# Designing an antibody Fv against a LysR family regulator

The target is a LysR family transcriptional regulator from Gammaproteobacteria.

Target sequence: MQHELSAISIFVTVVEAGSFVKAAEQLHLTRSAISKNIARLEDQLGVALFKRTTRSLSMTDEGALFYEHSRRALSEISVHDKFHRTLILSGFCLLKIAKIS

Starting Fv, numbered sequentially along each chain: VH: DVQLQESGPSLVKPSQTLSLTCSVTGDSVDFGFWSWIRKFPGNRLEYMGYVYGGGYTNYNPSLKSRISITRDTSKNQYYLDLNSVTTEDTATYYCANIINGYWGQGTLVTVSA VL: DIVLTQSPATLSVTPGNSVSLSCRASQSVYYDLHWYQQKSHESPRLLIKAYGIRMSGIPSRFSGSGSGTDFTLSINSVETEDFGMYFCQQWYPTPYTFGGGTKLEIK

Structure prediction before any mutation:
């Protein structure tokens, strides 16, 4: 679960950045780490997400479809995660005030 | 340093096919979201569709089967074909990379007899 | 299709004052909302992308906020180069759709 979400996030970043190099810079990872995560994701899905036939990065039809679903899922998770984070921080502030008193 | 430039006819007759070319410099059309968007008189913008990856396309259902977006990676160009146009297709047509926010200057296409 | 309703249609402001432009979606688009500026005789320019992220090269006086159905573009201390049309665009489900625009003009 945790590794799958990380690989999906890496995949989305690669698609949006337009290259493994740019994604590596954005994620503070090596190009090798990016490639390894993409390969693992492809193995888990049983399909190729990128083509190996060009000098530049090219995405398969399955890759484009998976990107659309993945991007939307990450946006939905981000909304809930941000709400939970805000609520947790508010709770910590209240506990600190009560502890002092 | 990414530049997009539309080219094609400025006048098309009803029932014909509107064909436009977007020439891209500074990036490859082999990767990324390469879209067409049009602006009608009255400033209403409409997403038409994109091409991505090895030819994957997404089209606005409002254009049904009239639209085709293709690319030619050897020329670093992508294309719009809109069939069976009517006067309601008169608009300024933009090519755009929607992720990175690059837009062409736009080209006005008038559909009239 | 998701309808984006922008208000006001026209906003007159004296340079130096701050403004807020509204975009309301007919359904939740979560964080997937973009803001564009289009000045007269120019191409649209992406100001704020999804998650309220300001694009590189866009002045810090521009900021985007909101999620779900209600979104706001804020411009602190409007400058004369800021006048023009502003569009929101949702990028969550296809077909992607645009708002009707807000014209920001000098008072």
């Amino acid at each position: 679960m945790q590794h799958e979400l990380s690989a999906i996030s890496i995949f989305v970043t690669v698609v949006e950045a337009g290259s493994f190099v740019k994604a590596a810079e954005q994620l503070h990872l090596t190009r090798s780490a990016i490639s390894k995560n993409i390969a693992r994701l492809e193995d888990q899905l049983g399909v190729a997400l990128f083509k190996r036939t060009t000098r530049s990065l090219s995405m398969t039809d399955e890759g484009a479809l998976f990107y659309e679903h993945s991007r939307r899922a990450l946006s939905e998770i981000s909304v809930h995660d941000k709400f939970h984070r805000t609520l947790i921080l508010s709770g910590f502030c209240l506990l600190k005030i009560a502890k002092i008193s | 340093d990414v530049q997009l430039q539309e080219s094609g006819p400025s006048l098309v007759k009803p029932s014909q096919t509107l064909s436009l070319t977007c020439s891209v410099t500074g990036d490859s059309v082999d990767f990324g979201f390469w879209s067409w968007i049009r602006k009608f008189p009255g400033n209403r913008l409409e997403y038409m569709g994109y091409v991505y990856g090895g030819g994957y396309t997404n089209y606005n259902p409002s254009l049904k089967s009239r639209i085709s977006i293709t690319r030619d990676t050897s020329k670093n160009q992508y294309y719009l074909d809109l069939n069976s146009v009517t006067t309601e297709d008169t608009a300024t047509y933009y090519c755009a990379n929607i992720i990175n926010g690059y837009w062409g200057q736009g080209t006005l296409v008038t559909v009239s007899a | 299709d998701i309808v984006l309703t922008q208000s006001p249609a026209t906003l007159s402001v004296t340079p130096g004052n701050s403004v807020s432009l509204s975009c309301r979606a007919s359904q939740s688009v979560y964080y997937d909302l973009h803001w564009y500026q289009q000045k007269s005789h120019e191409s649209p320019r992406l100001l704020i992308k999804a998650y309220g992220i300001r694009m590189s090269g866009i002045p810090s006086r521009f900021s985007g906020s909101g999620s779900g159905t209600d979104f706001t573009l804020s411009i602190n201390s409007v400058e004369t180069e800021d006048f023009g049309m502003y569009f929101c665009q949702q990028w969550y489900p296809t077909p992607y759709t645009f708002g009707g625009g807000t014209k920001l003009e000098i008072k």

All structures and outcomes here are computed predictions, and none has been checked by experiment.

## Trial 1: VH S28L + D30E + F31Y + F33P

Q: How do four CDR-H1 replacements compare with the starting design?

A: They rank far worse, so the start remains the current lead. VH F31 originally rests against target V15, G18, F50 and L57, and VH F33 against target V15 and Y67. A hydroxyl may suit that nonpolar patch poorly, and proline removes an aromatic ring while constraining the backbone. The variant cannot be placed reliably, so these remain inferences.

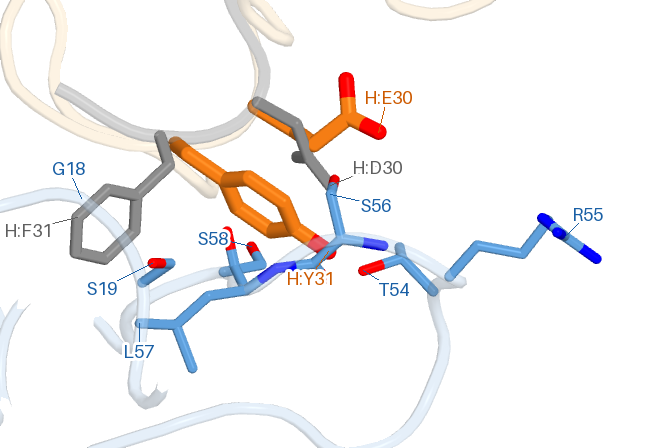
VH F31Y + D30E laid onto the earlier pose near target G18, S56 and L57, with old side chains gray, new ones orange and target residues blue. Only one of the repeated predictions is pictured each time, with dashes for its possible hydrogen bonds; the text counts only contacts that most of the models share.

## Trial 2: VL D32S + Y51R + Y92I + P93M

Q: What follows from changing all three VL loops?

A: The variant comes out behind in the prediction. In the current lead, VL D32 forms a salt bridge with target R71, VL Y51 hydrogen-bonds to the target S75 backbone, and VL Y92 bonds to target E76. The new geometry is uncertain, but serine lacks the charge and isoleucine the hydroxyl to preserve two of those links.

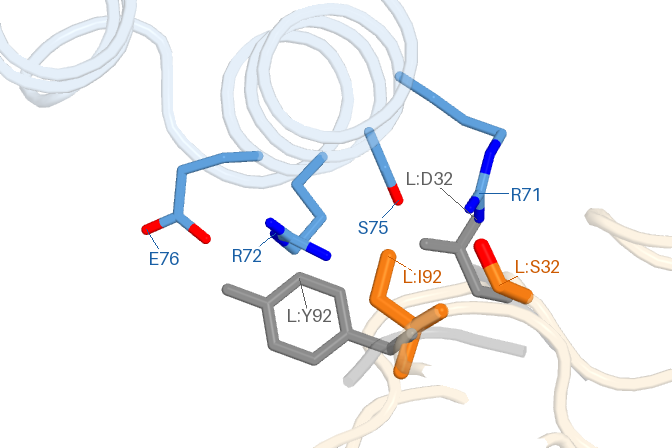
VL Y92I + D32S beside target R71, R72, S75 and E76.

## Trial 3: VH S28H + F33V + G53I

Q: How do histidine and valine in CDR-H1 fare with isoleucine in CDR-H2?

A: They rank far worse, with no dependable pose. Valine may not span target V15 and Y67 as VH F33 does. VH G53 lies close to target M59, where a branched side chain could crowd the interface, while VH S28 only grazes target S56.

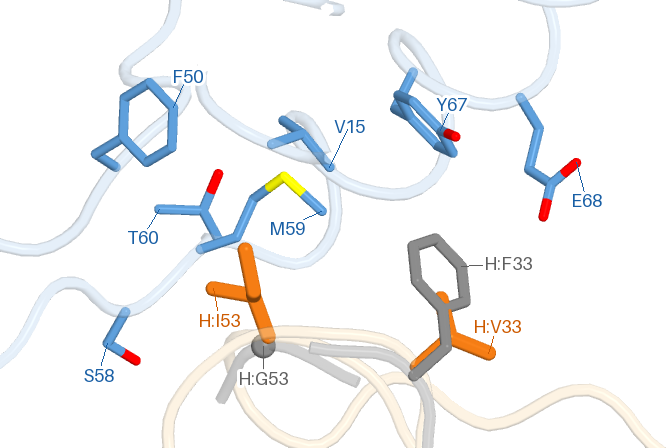
VH F33V + G53I laid onto the earlier pose near target V15, M59 and Y67.

## Trial 4: VH F33M + Y52Q + I99V

Q: What happens when two aromatics become flexible chains and a CDR-H3 residue shrinks?

A: The design ranks worse. The original residues all provide packing: VH F33 with target V15 and Y67, VH Y52 with target V15 and M59, and VH I99 with target E16. A looser fit is plausible, though the new contacts cannot be assigned.

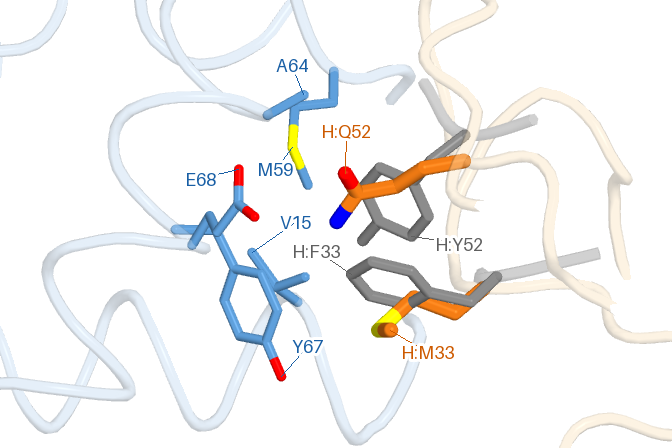
VH Y52Q + F33M among target V15, M59, A64 and Y67.

## Trial 5: VH S28T + G53L and VL Y92Q

Q: Where do these replacements in CDR-H1, CDR-H2 and CDR-L3 leave the design?

A: It falls far behind in the prediction, and its placement is uncertain. Glutamine lacks the ring that VL Y92 lays against target R72. Leucine at VH 53 adds bulk near target M59 and removes glycine's backbone freedom. Either could contribute.

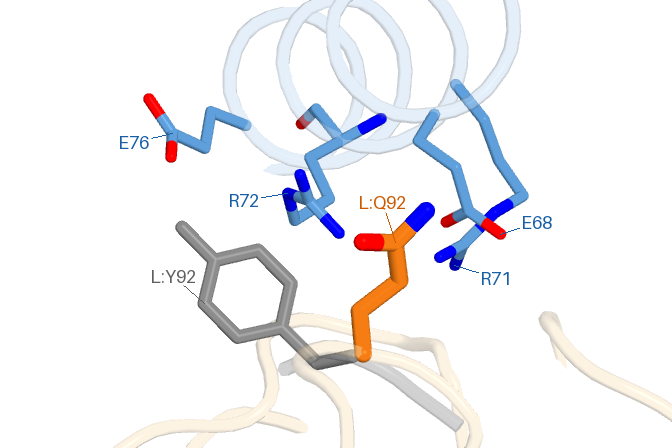
VL Y92Q laid onto the earlier pose near target R71, R72 and E76.

## Trial 6: VH D30S + F33L and VL D32Y

Q: What if CDR-H1 and CDR-L1 each give up an aspartate while a phenylalanine becomes leucine?

A: The result ranks far worse and yields no trustworthy pose. VH D30 only skims the target, but VL D32 pairs with target R71 and hydrogen-bonds to target S75. Tyrosine cannot supply that charge, and losing the VH F33 ring may add to the cost.

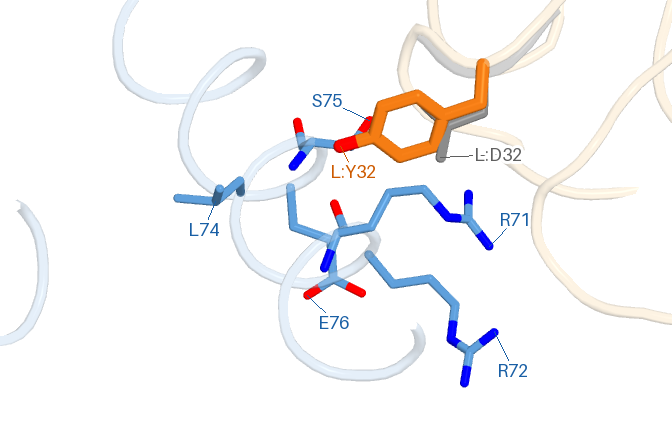
VL D32Y laid onto the earlier pose near target R71 and S75.

## Trial 7: VH D30S + F33W + G53F

Q: How does added aromatic bulk in CDR-H1 and CDR-H2 fare alongside a serine?

A: It comes out far behind. Tryptophan may be too large for the space VH F33 fills beside target V15 and Y67, and phenylalanine at VH 53 may collide with the surface around target M59. Without a reliable pose, neither idea is settled.

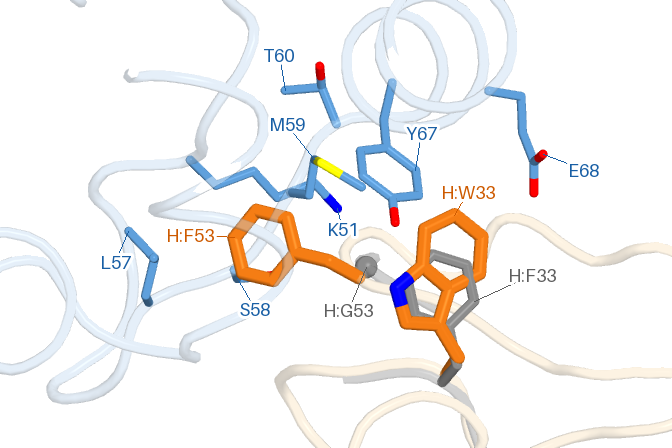
VH F33W + G53F laid onto the earlier pose near target S58, M59 and Y67.

## Trial 8: VH F31M + Y50F + Y56A and VL Y92K

Q: What comes of replacing four aromatics across CDR-H1, CDR-H2 and CDR-L3?

A: The variant ranks far worse. It gives up the VH Y50 hydroxyl that bonds to target E68, along with three rings: VH F31 by target F50 and L57, VH Y56 on target A64, and VL Y92 on target R72. Its pose is unresolved, and no single replacement can be blamed.

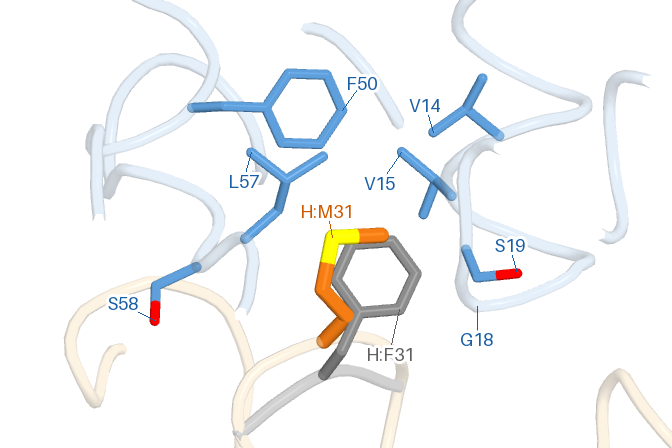
VH F31M near target V15, G18, F50 and L57.

## Trial 9: VH Y50G + Y56H + I99H + N100Q

Q: How do a glycine, two histidines and a glutamine fare in CDR-H2 and CDR-H3?

A: They come out far ahead in the prediction, and all four enter the current lead. VH H99 keeps isoleucine's packing against target E16 and adds packing and a hydrogen bond with target Y67, as a polar ring can. The longer VH Q100 reaches the target A17 backbone, while VH H56 still rests on target A64.

VH G50 loses the bond to target E68, but VH Y52 takes it over. The new contacts apparently outweigh the losses, which include two VL hydrogen bonds to target S75, although the credit belongs to the set.

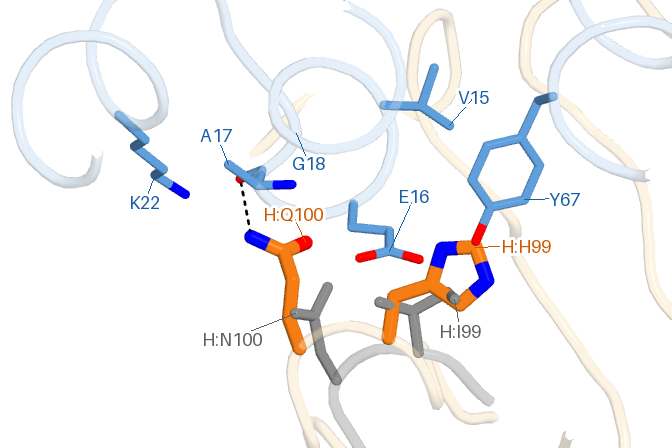
VH I99H + N100Q beside target E16, A17 and Y67.

## Trial 10: VH Y52A + G55T and VL W91D

Q: What happens when CDR-H2 and CDR-L3 each shed a ring and a glycine becomes threonine?

A: The design ranks better and becomes the current lead. Where glycine made no lasting contact, VH T55 hydrogen-bonds to target D61 through both backbone and side chain. VL D91 trades tryptophan's packing for a salt bridge with target R71.

VH A52 surrenders tyrosine's packing and its bond to target E68. However, VH F33 now reaches target M59 and A64, and VH D30 pairs backbone to backbone with target M59, suggesting that alanine lets CDR-H1 settle closer.

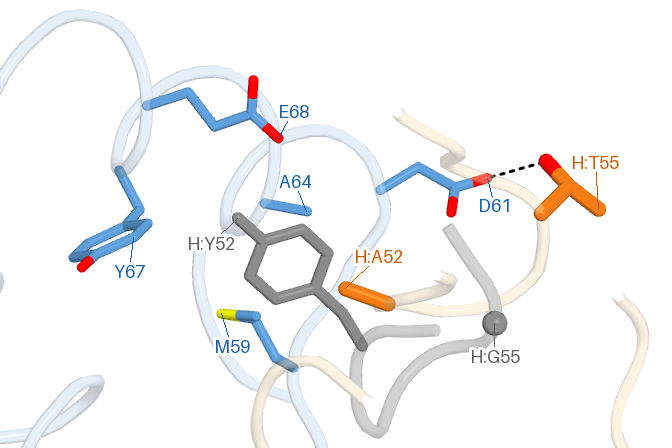
VH Y52A + G55T near target M59, D61, A64 and E68.

## Trial 11: VH F31L + T55S and VL D32H

Q: How do two smaller VH side chains combine with histidine in CDR-L1?

A: They rank far worse, leaving the pose uncertain. Histidine cannot reproduce the salt bridge from VL D32 to target R71, a plausible cost. Serine retains a hydroxyl for target D61, and leucine remains nonpolar for target F50 and L57, though either could fit differently.

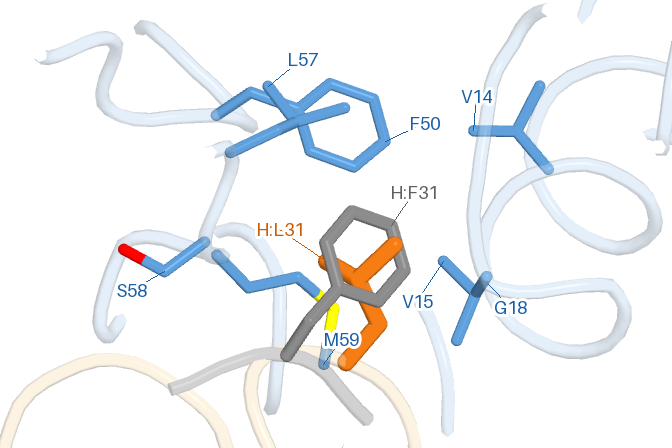
VH F31L near target V14, G18, F50 and L57.

## Trial 12: VH N58R and VL Y31Q + Y96Q

Q: What does arginine in CDR-H2 do alongside glutamines in CDR-L1 and CDR-L3?

A: The combination lands far behind the current lead. VH R58 gains a salt bridge with target E68. Yet VL Q31 loses tyrosine's packing against target S78 and V79, VL Q96 loses a hydrogen bond to target R71, and VL D91 also lets go of that arginine. One new charge pair seems unable to offset the VL losses.

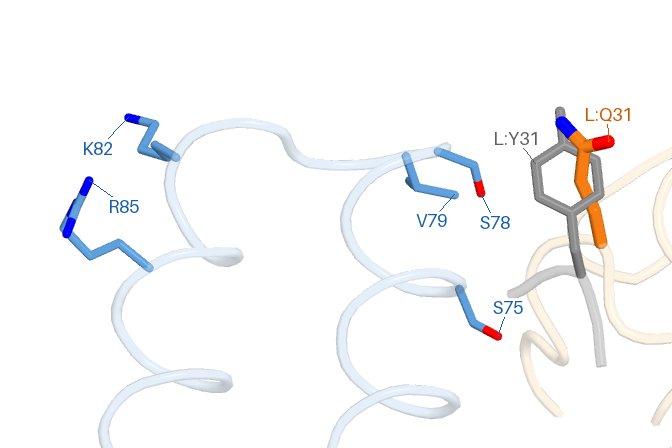
VL Y31Q near target S75, S78, V79 and R85.

## Trial 13: VH F31M + G50A and VL Y51A

Q: How does methionine in CDR-H1 fare with alanines in CDR-H2 and CDR-L2?

A: The variant comes out ahead, and all three replacements are carried forward. VH M31 keeps the nonpolar contact with target G18, F50 and L57, so methionine is tolerated here despite trial 8. Neither alanine steadily touches the target, and the bond from VL Y51 to target S75 disappears.

Elsewhere, VH D27 gains a salt bridge with target K22, VH F33 meets target V15, and VH H56 leans on target E68, while VL D91 loses its bonds to target R71. The benefit may be indirect, as the contacts do not single out a cause.

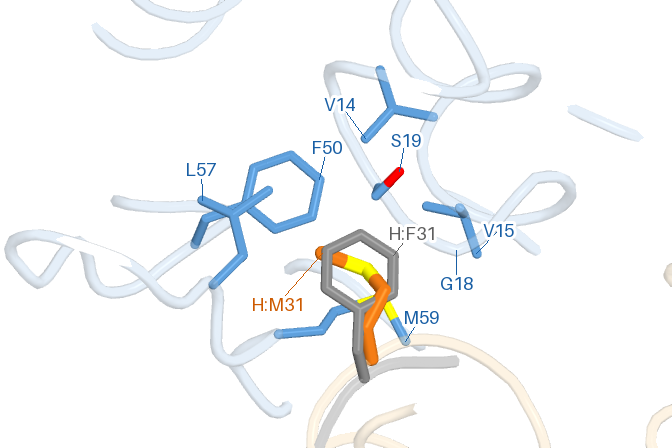
VH F31M among target V14, G18, F50 and L57.

## Trial 14: VH D30T and VL P93R + T94L

Q: What follows from threonine in CDR-H1 and two larger CDR-L3 residues?

A: The prediction is about level, and the current lead stays. VH T30 preserves the packing with target S58 and backbone bond to target M59, adding a bond to the target L57 backbone. VL R93 merely brushes target R72, and VL L94 finds no steady partner, which may explain their apparent tolerance.

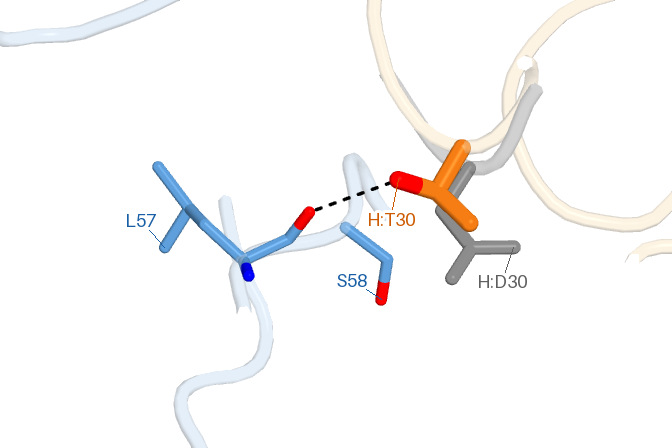
VH D30T beside target L57 and S58.

## Trial 15: VH A52Y + T55G + H99I

Q: What if three positions in CDR-H2 and CDR-H3 return to their starting residues?

A: The design ranks far worse. VH Y52 again contacts target M59 and E68, but VH G55 loses the bonds to target D61 and VH I99 loses target Y67. The pose shifts, and VH D30 no longer bonds to target M59, consistent with tyrosine displacing CDR-H1.

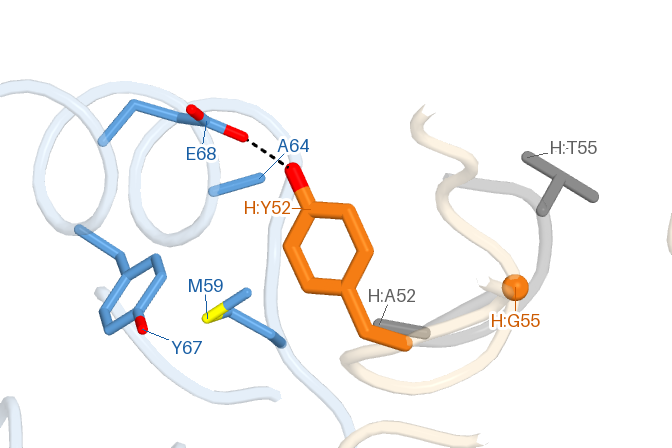
VH A52Y + T55G near target M59, A64 and E68, with the old binder laid onto the new pose.

## Trial 16: VH D27N + F33L + G53L

Q: How do an amide and two leucines fare in CDR-H1 and CDR-H2?

A: They come out far behind, without a reliable placement. Asparagine removes the charge that pairs with target K22. VH F33 now contacts target V15, M59, A64, Y67 and E68, a surface leucine may cover poorly. Leucine at VH 53 could also obstruct the loop's approach to target D61.

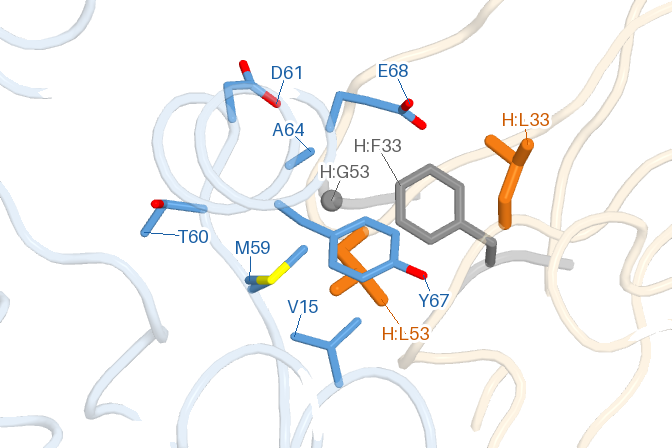
VH F33L + G53L among target V15, M59, D61 and Y67.

## Trial 17: VH A52Y + H56Y + H99I + Q100N

Q: What happens when four CDR-H2 and CDR-H3 residues revert while VH T55 stays?

A: The variant ranks far worse. VH Y56 still packs against the target but lacks histidine's hydrogen bonds to target D61 and E68. VH I99 loses target Y67, and VH N100 bonds to the target E16 backbone instead of target K22. VH Y52 regains target E68, but VH D30 and F33 lose contacts with target M59, again suggesting competition for space.

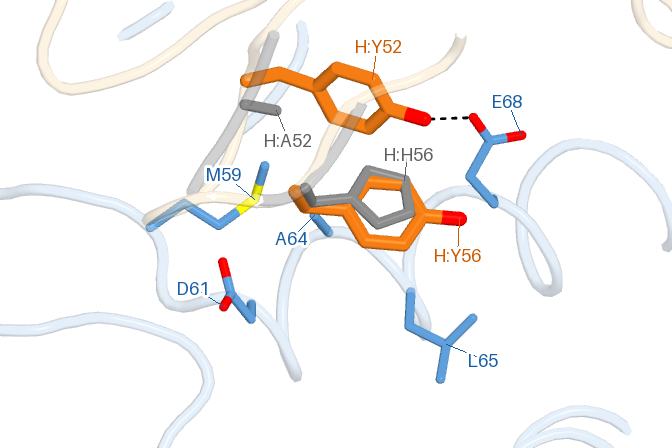
VH H56Y + A52Y near target M59, D61, A64 and E68.

## The final design: VH F31M + Y50A + Y52A + G55T + Y56H + I99H + N100Q and VL Y51A + W91D

The best design combines trials 9, 10 and 13. It ranks far better than the start, and its interface is predicted with confidence.

Final sequence: VH: DVQLQESGPSLVKPSQTLSLTCSVTGDSVDMGFWSWIRKFPGNRLEYMGAVAGGTHTNYNPSLKSRISITRDTSKNQYYLDLNSVTTEDTATYYCANIHQGYWGQGTLVTVSA VL: DIVLTQSPATLSVTPGNSVSLSCRASQSVYYDLHWYQQKSHESPRLLIKAAGIRMSGIPSRFSGSGSGTDFTLSINSVETEDFGMYFCQQDYPTPYTFGGGTKLEIK

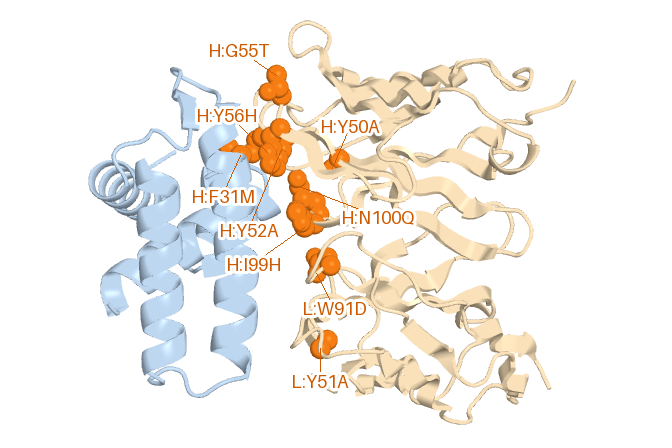
The whole final complex, with the target pale blue, the binder pale orange and side chains that differ from the start as orange spheres.

## What this target wants from a binder

In VH, the predictions favor a nonpolar center: phenylalanine at 33 against target V15, M59 and Y67, and methionine or phenylalanine at 31 against target F50 and L57. Around it they favor polar partners: VH T55 for target D61, VH H56 for target E68, VH H99 for target Y67, and VH D27 and Q100 for target K22. Small residues at VH 50, 52 and 53 appear to leave room for this arrangement.

In VL, they favor aspartate at 32 for target R71 and S75, with tyrosines at 30, 31 and 92 along the target helix from R72 to V79.

The predictions disfavor sets that replace VH F33, VL D32 or VL Y92, put bulk at VH 53, or restore VH Y52 together with VH I99. Because every trial changes several residues, these preferences describe combinations, and each position's own contribution remains an inference.